Side-chain variation in a minibinder directed at an Entamoeba CBM20 domain-containing protein

The starting design is a 90-residue helical minibinder, modelled with its second and third helices lying against a CBM20 domain-containing protein from Entamoeba. All structures and binding outcomes described here are computed rather than measured.

Target sequence: MVHIVFVIDYKTHPGQVIRVCGSSKELGNWTEGYTMTYKDGKCIAEVDISTIPFEYKFQVYNCDGHFVEQWESCENRLFILCKQADEIVIESVWNYPDGTKITAKRAKIVKSTIKKSCSQEFADL

Starting design: GELAELKREYRRYRRVVRQLKAKLRREERKGGSPLTRRIARKFSSAVRTLAALRPFIRNAVDNEEQRQAIRFVKGILRRRIASLRALIAA

The two are predicted to dock like this:
């Protein structure tokens, strides 16, 4: 199980939210989206995902009418690898998977030794 | 088995990515177009996918814990192969 923080810089209008949808059960198995919270100009969702790899994609959801207004037009995004990490931050760019930044964080060891886990770039397509 | 199929699909994907590169070169010689730019973006994305999948393919073990992940990645590879082949044919 990996704690994933999804971040996408998208300015929603009143009555809109961004949802992250995906192949994992926690992302709705493509049947329903996970609602993101708008905070400080960005949409954020924190999700514990048990099945890796997974695919995901962002959508604009109309809260008033209860329908999906728009999906991203890019290919499904893919998260493949997780080395030992307490948290993975995925910073996405709308319709631009190649602009995705992935940061892996480990819990700091309180004692003097900080073991540097692999800060590997994960492919996001 | 599942693992052998996964490795075969990965090799096939790599082959198709090379074919897409050849298509890109031909389209560039025609002087560039919206199709050329689309192929270039898909090629860049496909190269990144190959690189990202390589450690998974190399380290995959066909056991109960990884079986679902192996099947999932096989499905992705098959879909991505079909998508690239359609673009090559365009």
């Amino acid at each position: 199980m990996v704690h994933i923080v999804f971040v996408i810089d998208y300015k929603t209008h009143p009555g809109q939210v961004i949802r992250v949808c995906g192949s994992s059960k926690e992302l709705g198995n493509w049947t329903e989206g996970y609602t993101m919270t708008y905070k400080d100009g960005k949409c954020i969702a924190e999700v514990d995902i048990s099945t890796i790899p997974f695919e995901y994609k962002f959508q604009v959801y109309n809260c008033d009418g209860h329908f999906v207004e728009q999906w991203e037009s890019c290919e499904n995004r893919l998260f493949i690898l997780c080395k030992q990490a307490d948290e993975i931050v995925i910073e996405s760019v709308w319709n631009y998977p190649d602009g995705t930044k992935i940061t892996a964080k480990r819990a700091k060891i309180v004692k003097s030794t900080i073991k540097k886990s692999c800060s590997q770039e994960f492919a996001d397509l | 088995g599942e693992l052998a199929e996964l490795k075969r699909e990965y090799r096939r994907y790599r082959r198709v990515v090379r074919q897409l590169k050849a298509k890109l070169r031909r389209e560039e010689r025609k002087g560039g177009s919206p199709l050329t730019r689309r192929i270039a973006r898909k090629f860049s994305s496909a190269v990144r996918t190959l690189a990202a999948l390589r450690p998974f393919i190399r380290n995959a073990v066909d056991n109960e814990e990884q079986r679902q992940a192996i099947r999932f990645v096989k499905g992705i590879l098959r879909r991505r192969i079909a998508s690239l082949r359609a673009l090559i044919a365009a």

On helix 2, binder K42 and R48 form salt bridges with target E75 and D98 respectively, while binder L53 and F56 rest against target I80. On helix 3, F72 lies across target S23, P53, F54 and E55, and binder I76 meets target E55 and L78. Binder R79 and R80 both pair with target E55, and R80 also hydrogen-bonds to the backbone of target N76. Each mutant is made from and compared with the reference, the best design so far, which is initially the starting design.

The first mutant combines F72I and R79L and is predicted to weaken binding. Isoleucine retains only target P53 from the patch the phenyl ring covers, and leucine cannot replace the salt bridge to target E55. Either loss could contribute.

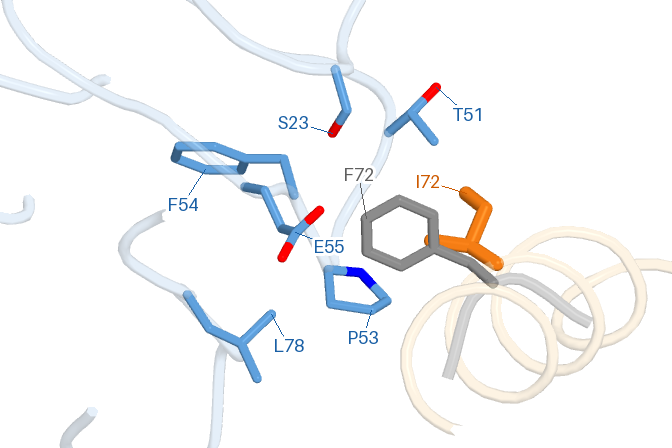
F72I, with the old side chain in gray, the new one in orange, and target residues including S23, P53, F54 and E55 in blue. Throughout, dashed lines are the polar contacts of just the one model drawn; the description keeps to bonds found in a majority of the models.

S45M, on helix 2, leaves predicted binding essentially unchanged. The serine has no stable partner, whereas methionine reaches target P97. Binder R48 and S83 gain hydrogen bonds to the target's D98 backbone and E75 respectively, but binder R80 loses its salt bridge to target E55, so the changes may cancel.

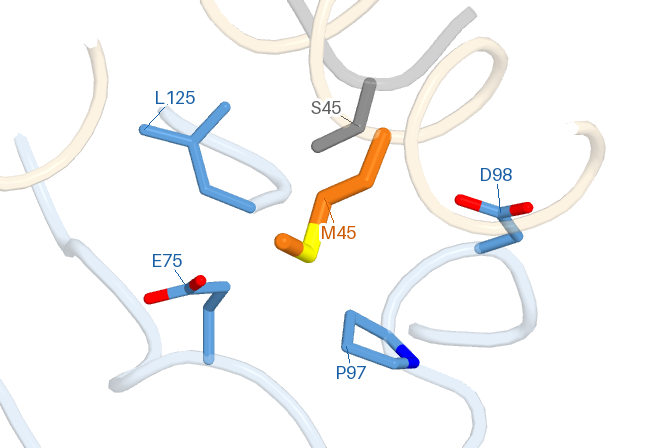
S45M with target E75, P97, D98 and L125.

With S45E, expected affinity again stays level. The glutamate only grazes target E75, P97, D98 and L125, and binder S44 gains a hydrogen bond to D98. Such loose contact may explain why a negative charge is tolerated near two acidic residues.

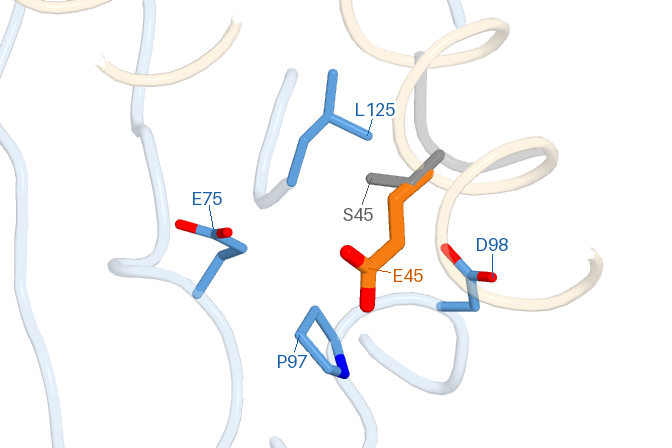
S45E beside target E75, P97, D98 and L125.

The F72V mutant is predicted to bind more weakly. Valine touches target P53 but gives up S23, F54 and E55. As the sole mutation, it suggests that a small branched side chain cannot stand in for the broad face of the ring.

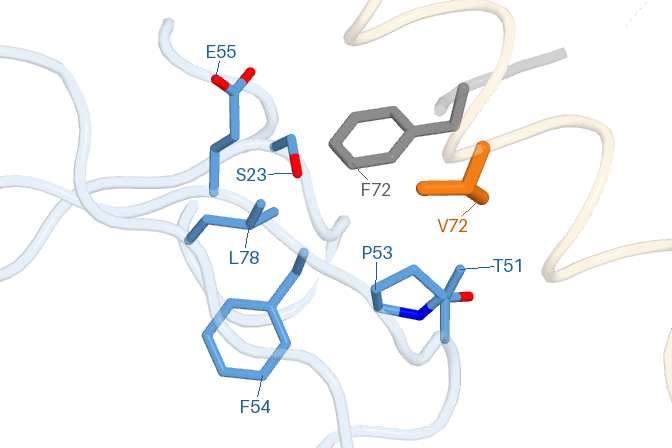
F72V with target residues including S23, P53, F54 and E55.

Together, F56L and R79H are expected to reduce affinity. Leucine still meets target I80, and binder A52 gains contact with target L125, but the shorter, largely neutral histidine loses the salt bridge to target E55. That loss is a plausible cause, although neither mutation is tested alone.

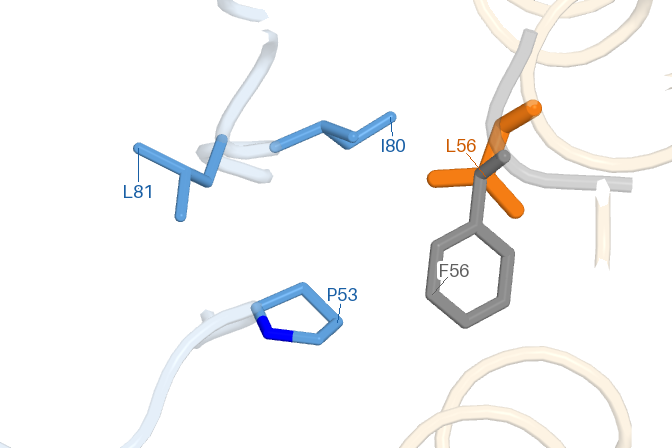
F56L with target P53, I80 and L81.

F72M is predicted to impair binding. Methionine leaves the ring's usual partners and settles against target T51. It is both sizeable and hydrophobic, so the flat shape of phenylalanine appears to matter too.

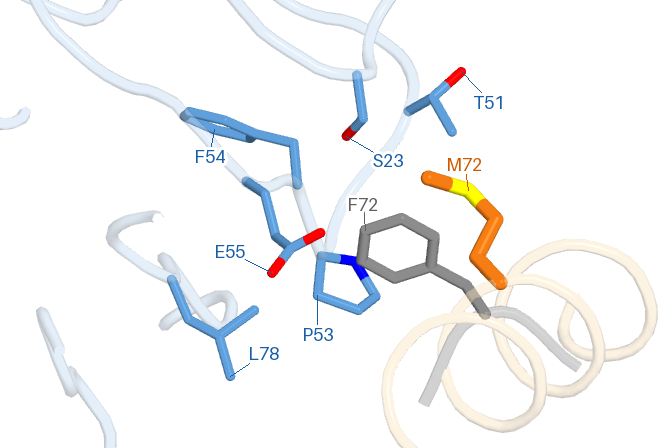
F72M among target residues including T51, P53 and F54.

Pairing S45R with T49I makes no appreciable difference to predicted binding. Neither original residue holds a lasting contact. The arginine forms a salt bridge with target E75, hydrogen-bonds to the N76 backbone and lies against P97, while the isoleucine meets target L125. Binder R80 switches its salt bridge from target E55 to E75. The contacts do not explain why these additions bring no benefit.

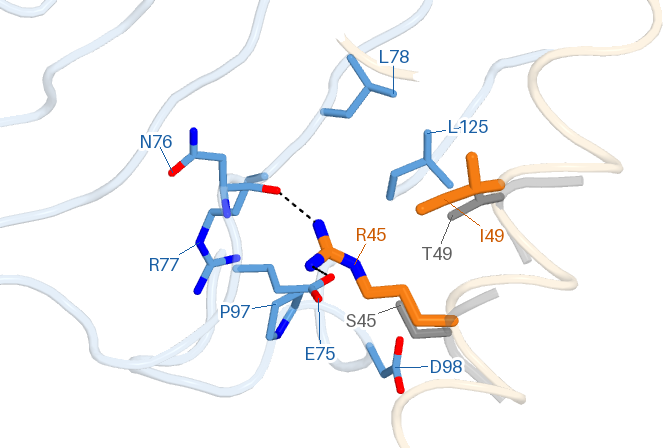
S45R and T49I with target residues including E75, N76, P97 and L125.

K42R is predicted to strengthen binding, and this mutant becomes the reference. Like lysine, arginine lies against target E75 and forms a salt bridge with it. Elsewhere, binder S44 gains a hydrogen bond to target D98, and binder R48 reaches target L125. The planar guanidinium group may engage the carboxylate with better geometry than the lysine amine does.

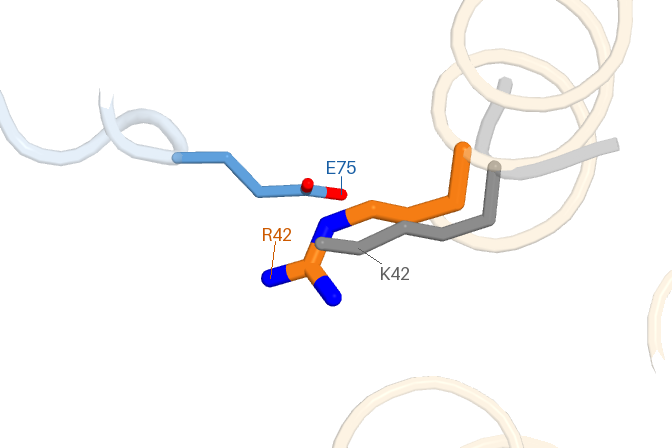
K42R beside target E75.

R42Y with R79H gives a predicted loss against this new reference. Tyrosine stays in contact with target E75 but cannot form the salt bridge, histidine loses hold of target E55, and binder R48 parts from target L125. Removing two positive charges that face acidic residues probably accounts for the result.

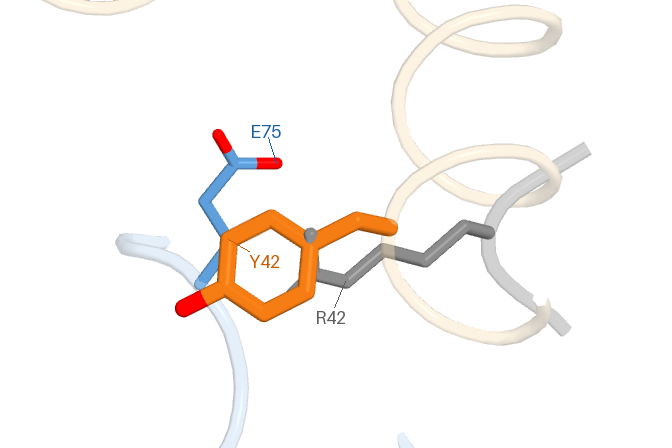
R42Y beside target E75.

The R48K mutant is predicted to bind about as tightly as the reference. The binder shifts, and lysine touches target D98 and hydrogen-bonds to its backbone, without arginine's salt bridge or its contact with target L125. These particular contacts seem dispensable, and the reference keeps R48.

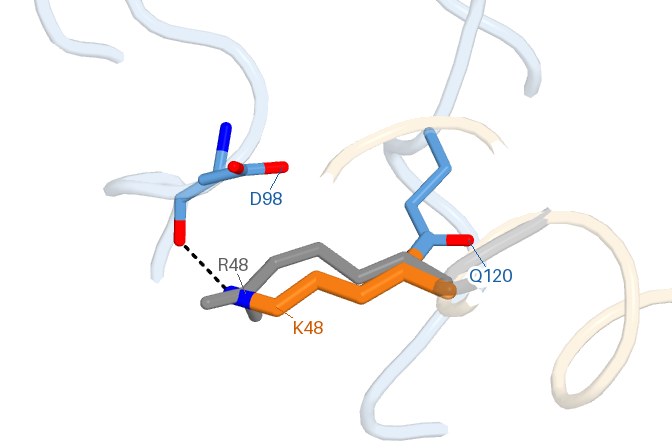
R48K with target D98 and Q120, the old binder superposed on the new pose.

I76V is expected to enhance affinity greatly, and it joins K42R in the reference. Valine, one methylene group smaller, meets the same target residues as isoleucine, E55 and L78, while binder R80 loses its salt bridge to that glutamate. The contacts do not account for so large an effect, though a smaller side chain might let helix 3 sit more comfortably against the target's strands.

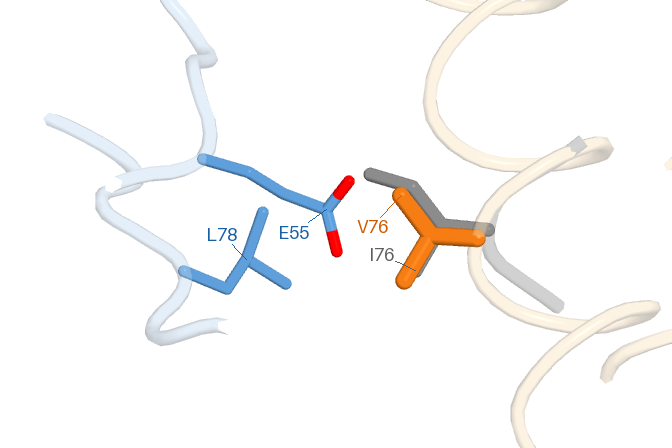
I76V with target E55 and L78.

Repeated in the V76 background, R48K is again neutral for predicted binding and is not retained. Here both arginine and lysine lie against target D98 and form a salt bridge with it, suggesting that either long, basic side chain will serve.

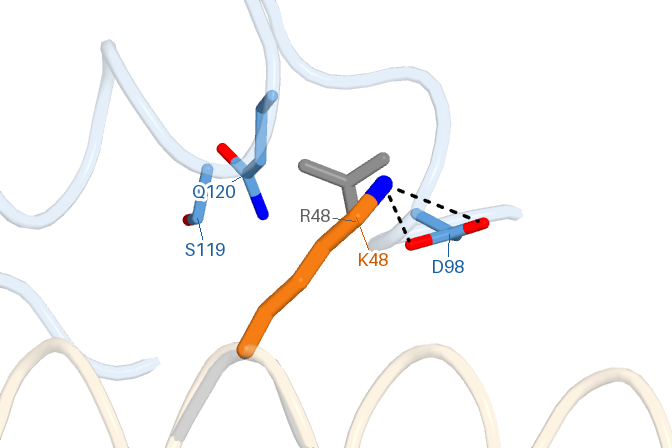
R48K with target D98, S119 and Q120, the old binder superposed on the new pose.

The mutant carrying S44Y and F72S is predicted to bind far more weakly. It cannot be placed reliably on the target, so its contacts are unknown. In the reference, S44 hydrogen-bonds to target D98 and F72 covers the patch around target P53. Harm from losing the ring would agree with the other mutations at position 72, but the bulky tyrosine may also contribute.

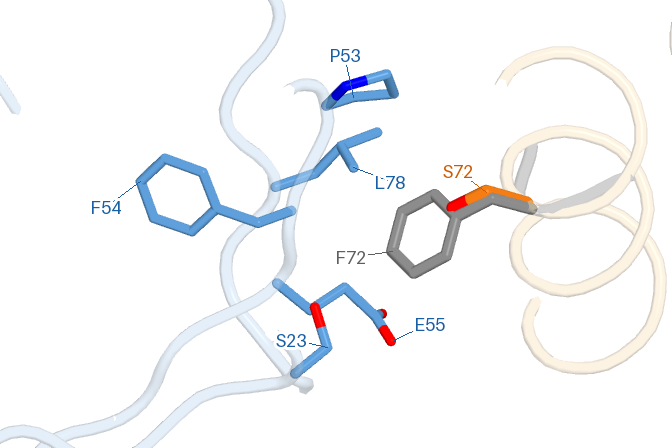
F72S with target residues including S23, P53, F54 and E55, the mutant superposed on the earlier design's pose.

S44R with P55E, both on helix 2, is predicted to improve binding, and both mutations pass into the reference. Arginine replaces serine's hydrogen bond to target D98 with a salt bridge, and the new glutamate touches target L81, where proline had no stable partner. Binder R41 and S45 now also meet D98, while binder R48 gives up its packing and salt bridge there and gains a hydrogen bond to the target's T100 backbone. Replacing a proline may also steady the helix, but the two contributions cannot be separated.

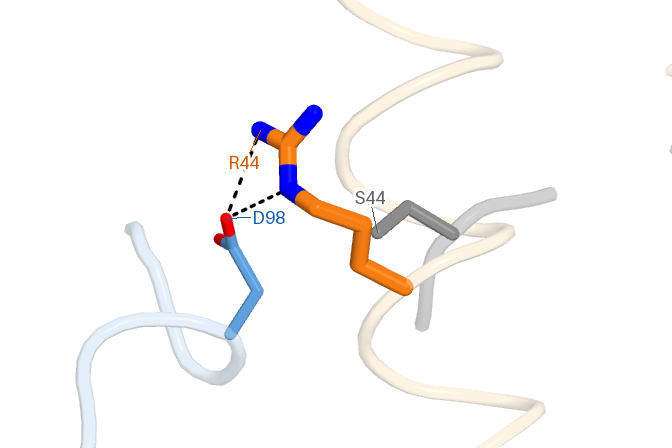
S44R beside target D98.

Combining R48L and F72I produces a large predicted loss. Leucine touches target D98, but its side chain cannot donate arginine's hydrogen bonds to the backbone of target D98 and T100. Isoleucine again reaches only target P53, and the binder moves. Loosening both helices at once may explain the size of the effect.

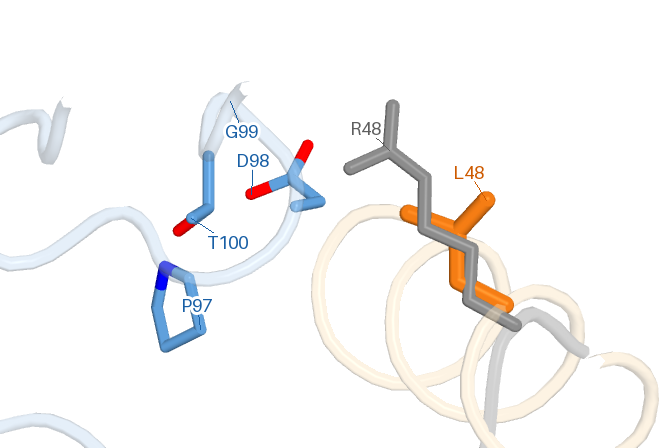
R48L with target P97, D98, G99 and T100.

A52G has little effect on expected affinity and is not carried forward. Alanine and glycine alike only brush target I80 and L81, so the methyl group apparently adds little to the interface.

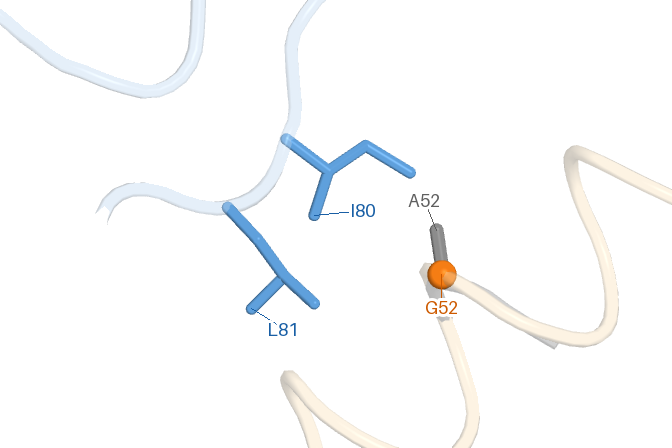
A52G near target I80 and L81.

R42Y together with R80L is predicted to weaken binding sharply. Tyrosine again touches target E75 without a salt bridge, leucine loses arginine's hydrogen bond to the target's N76 backbone, and the binder shifts position. The two arginines may jointly secure this target loop, although their shares are unresolved.

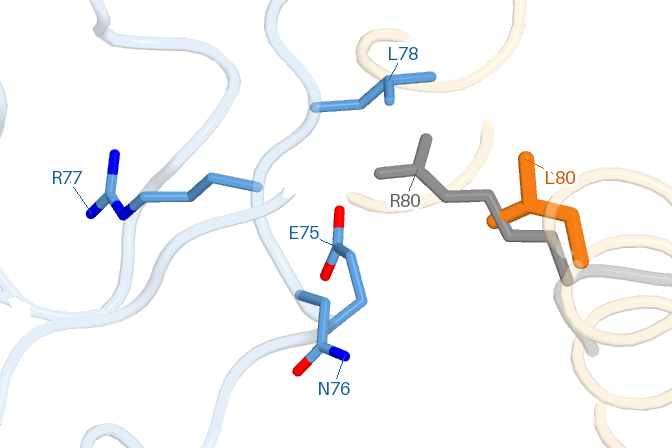
R80L with target E75, N76, R77 and L78.

The best design overall carries K42R, S44R, P55E and I76V. Its interface is modelled with confidence, and it is predicted to bind far more tightly than the starting design.

Final design: GELAELKREYRRYRRVVRQLKAKLRREERKGGSPLTRRIARRFRSAVRTLAALREFIRNAVDNEEQRQAIRFVKGVLRRRIASLRALIAA

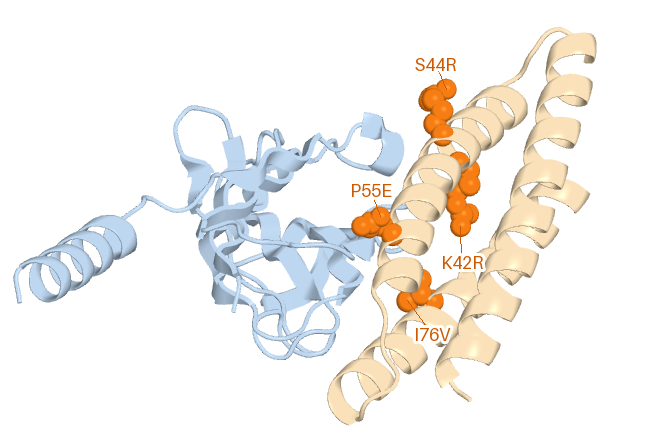
The final complex, with the target in pale blue, the binder in pale orange and the side chains that differ from the start as orange spheres.

For this target, the predictions favor well-fitted hydrophobic contacts accompanied by basic side chains. On helix 3, they prefer phenylalanine at position 72, over the patch around target P53, and valine rather than isoleucine at 76, against target E55 and L78. Binder L53 and F56 cover target I80, though neither is varied alone. The favored polar arrangement places arginines at binder positions 42, 44 and 79, opposite target E75, D98 and E55 respectively, and at 80, by the target's N76 backbone. Among these, only position 42 is tested by a single mutation, and the predicted gain with R44 comes jointly with glutamate replacing proline at binder position 55. Position 48 accepts arginine or lysine, while the changes tried at 45, 49 and 52 offer no advantage. The predictions argue against giving up the ring at 72, and against combinations that put uncharged residues in place of the arginines at 42, 79 or 80.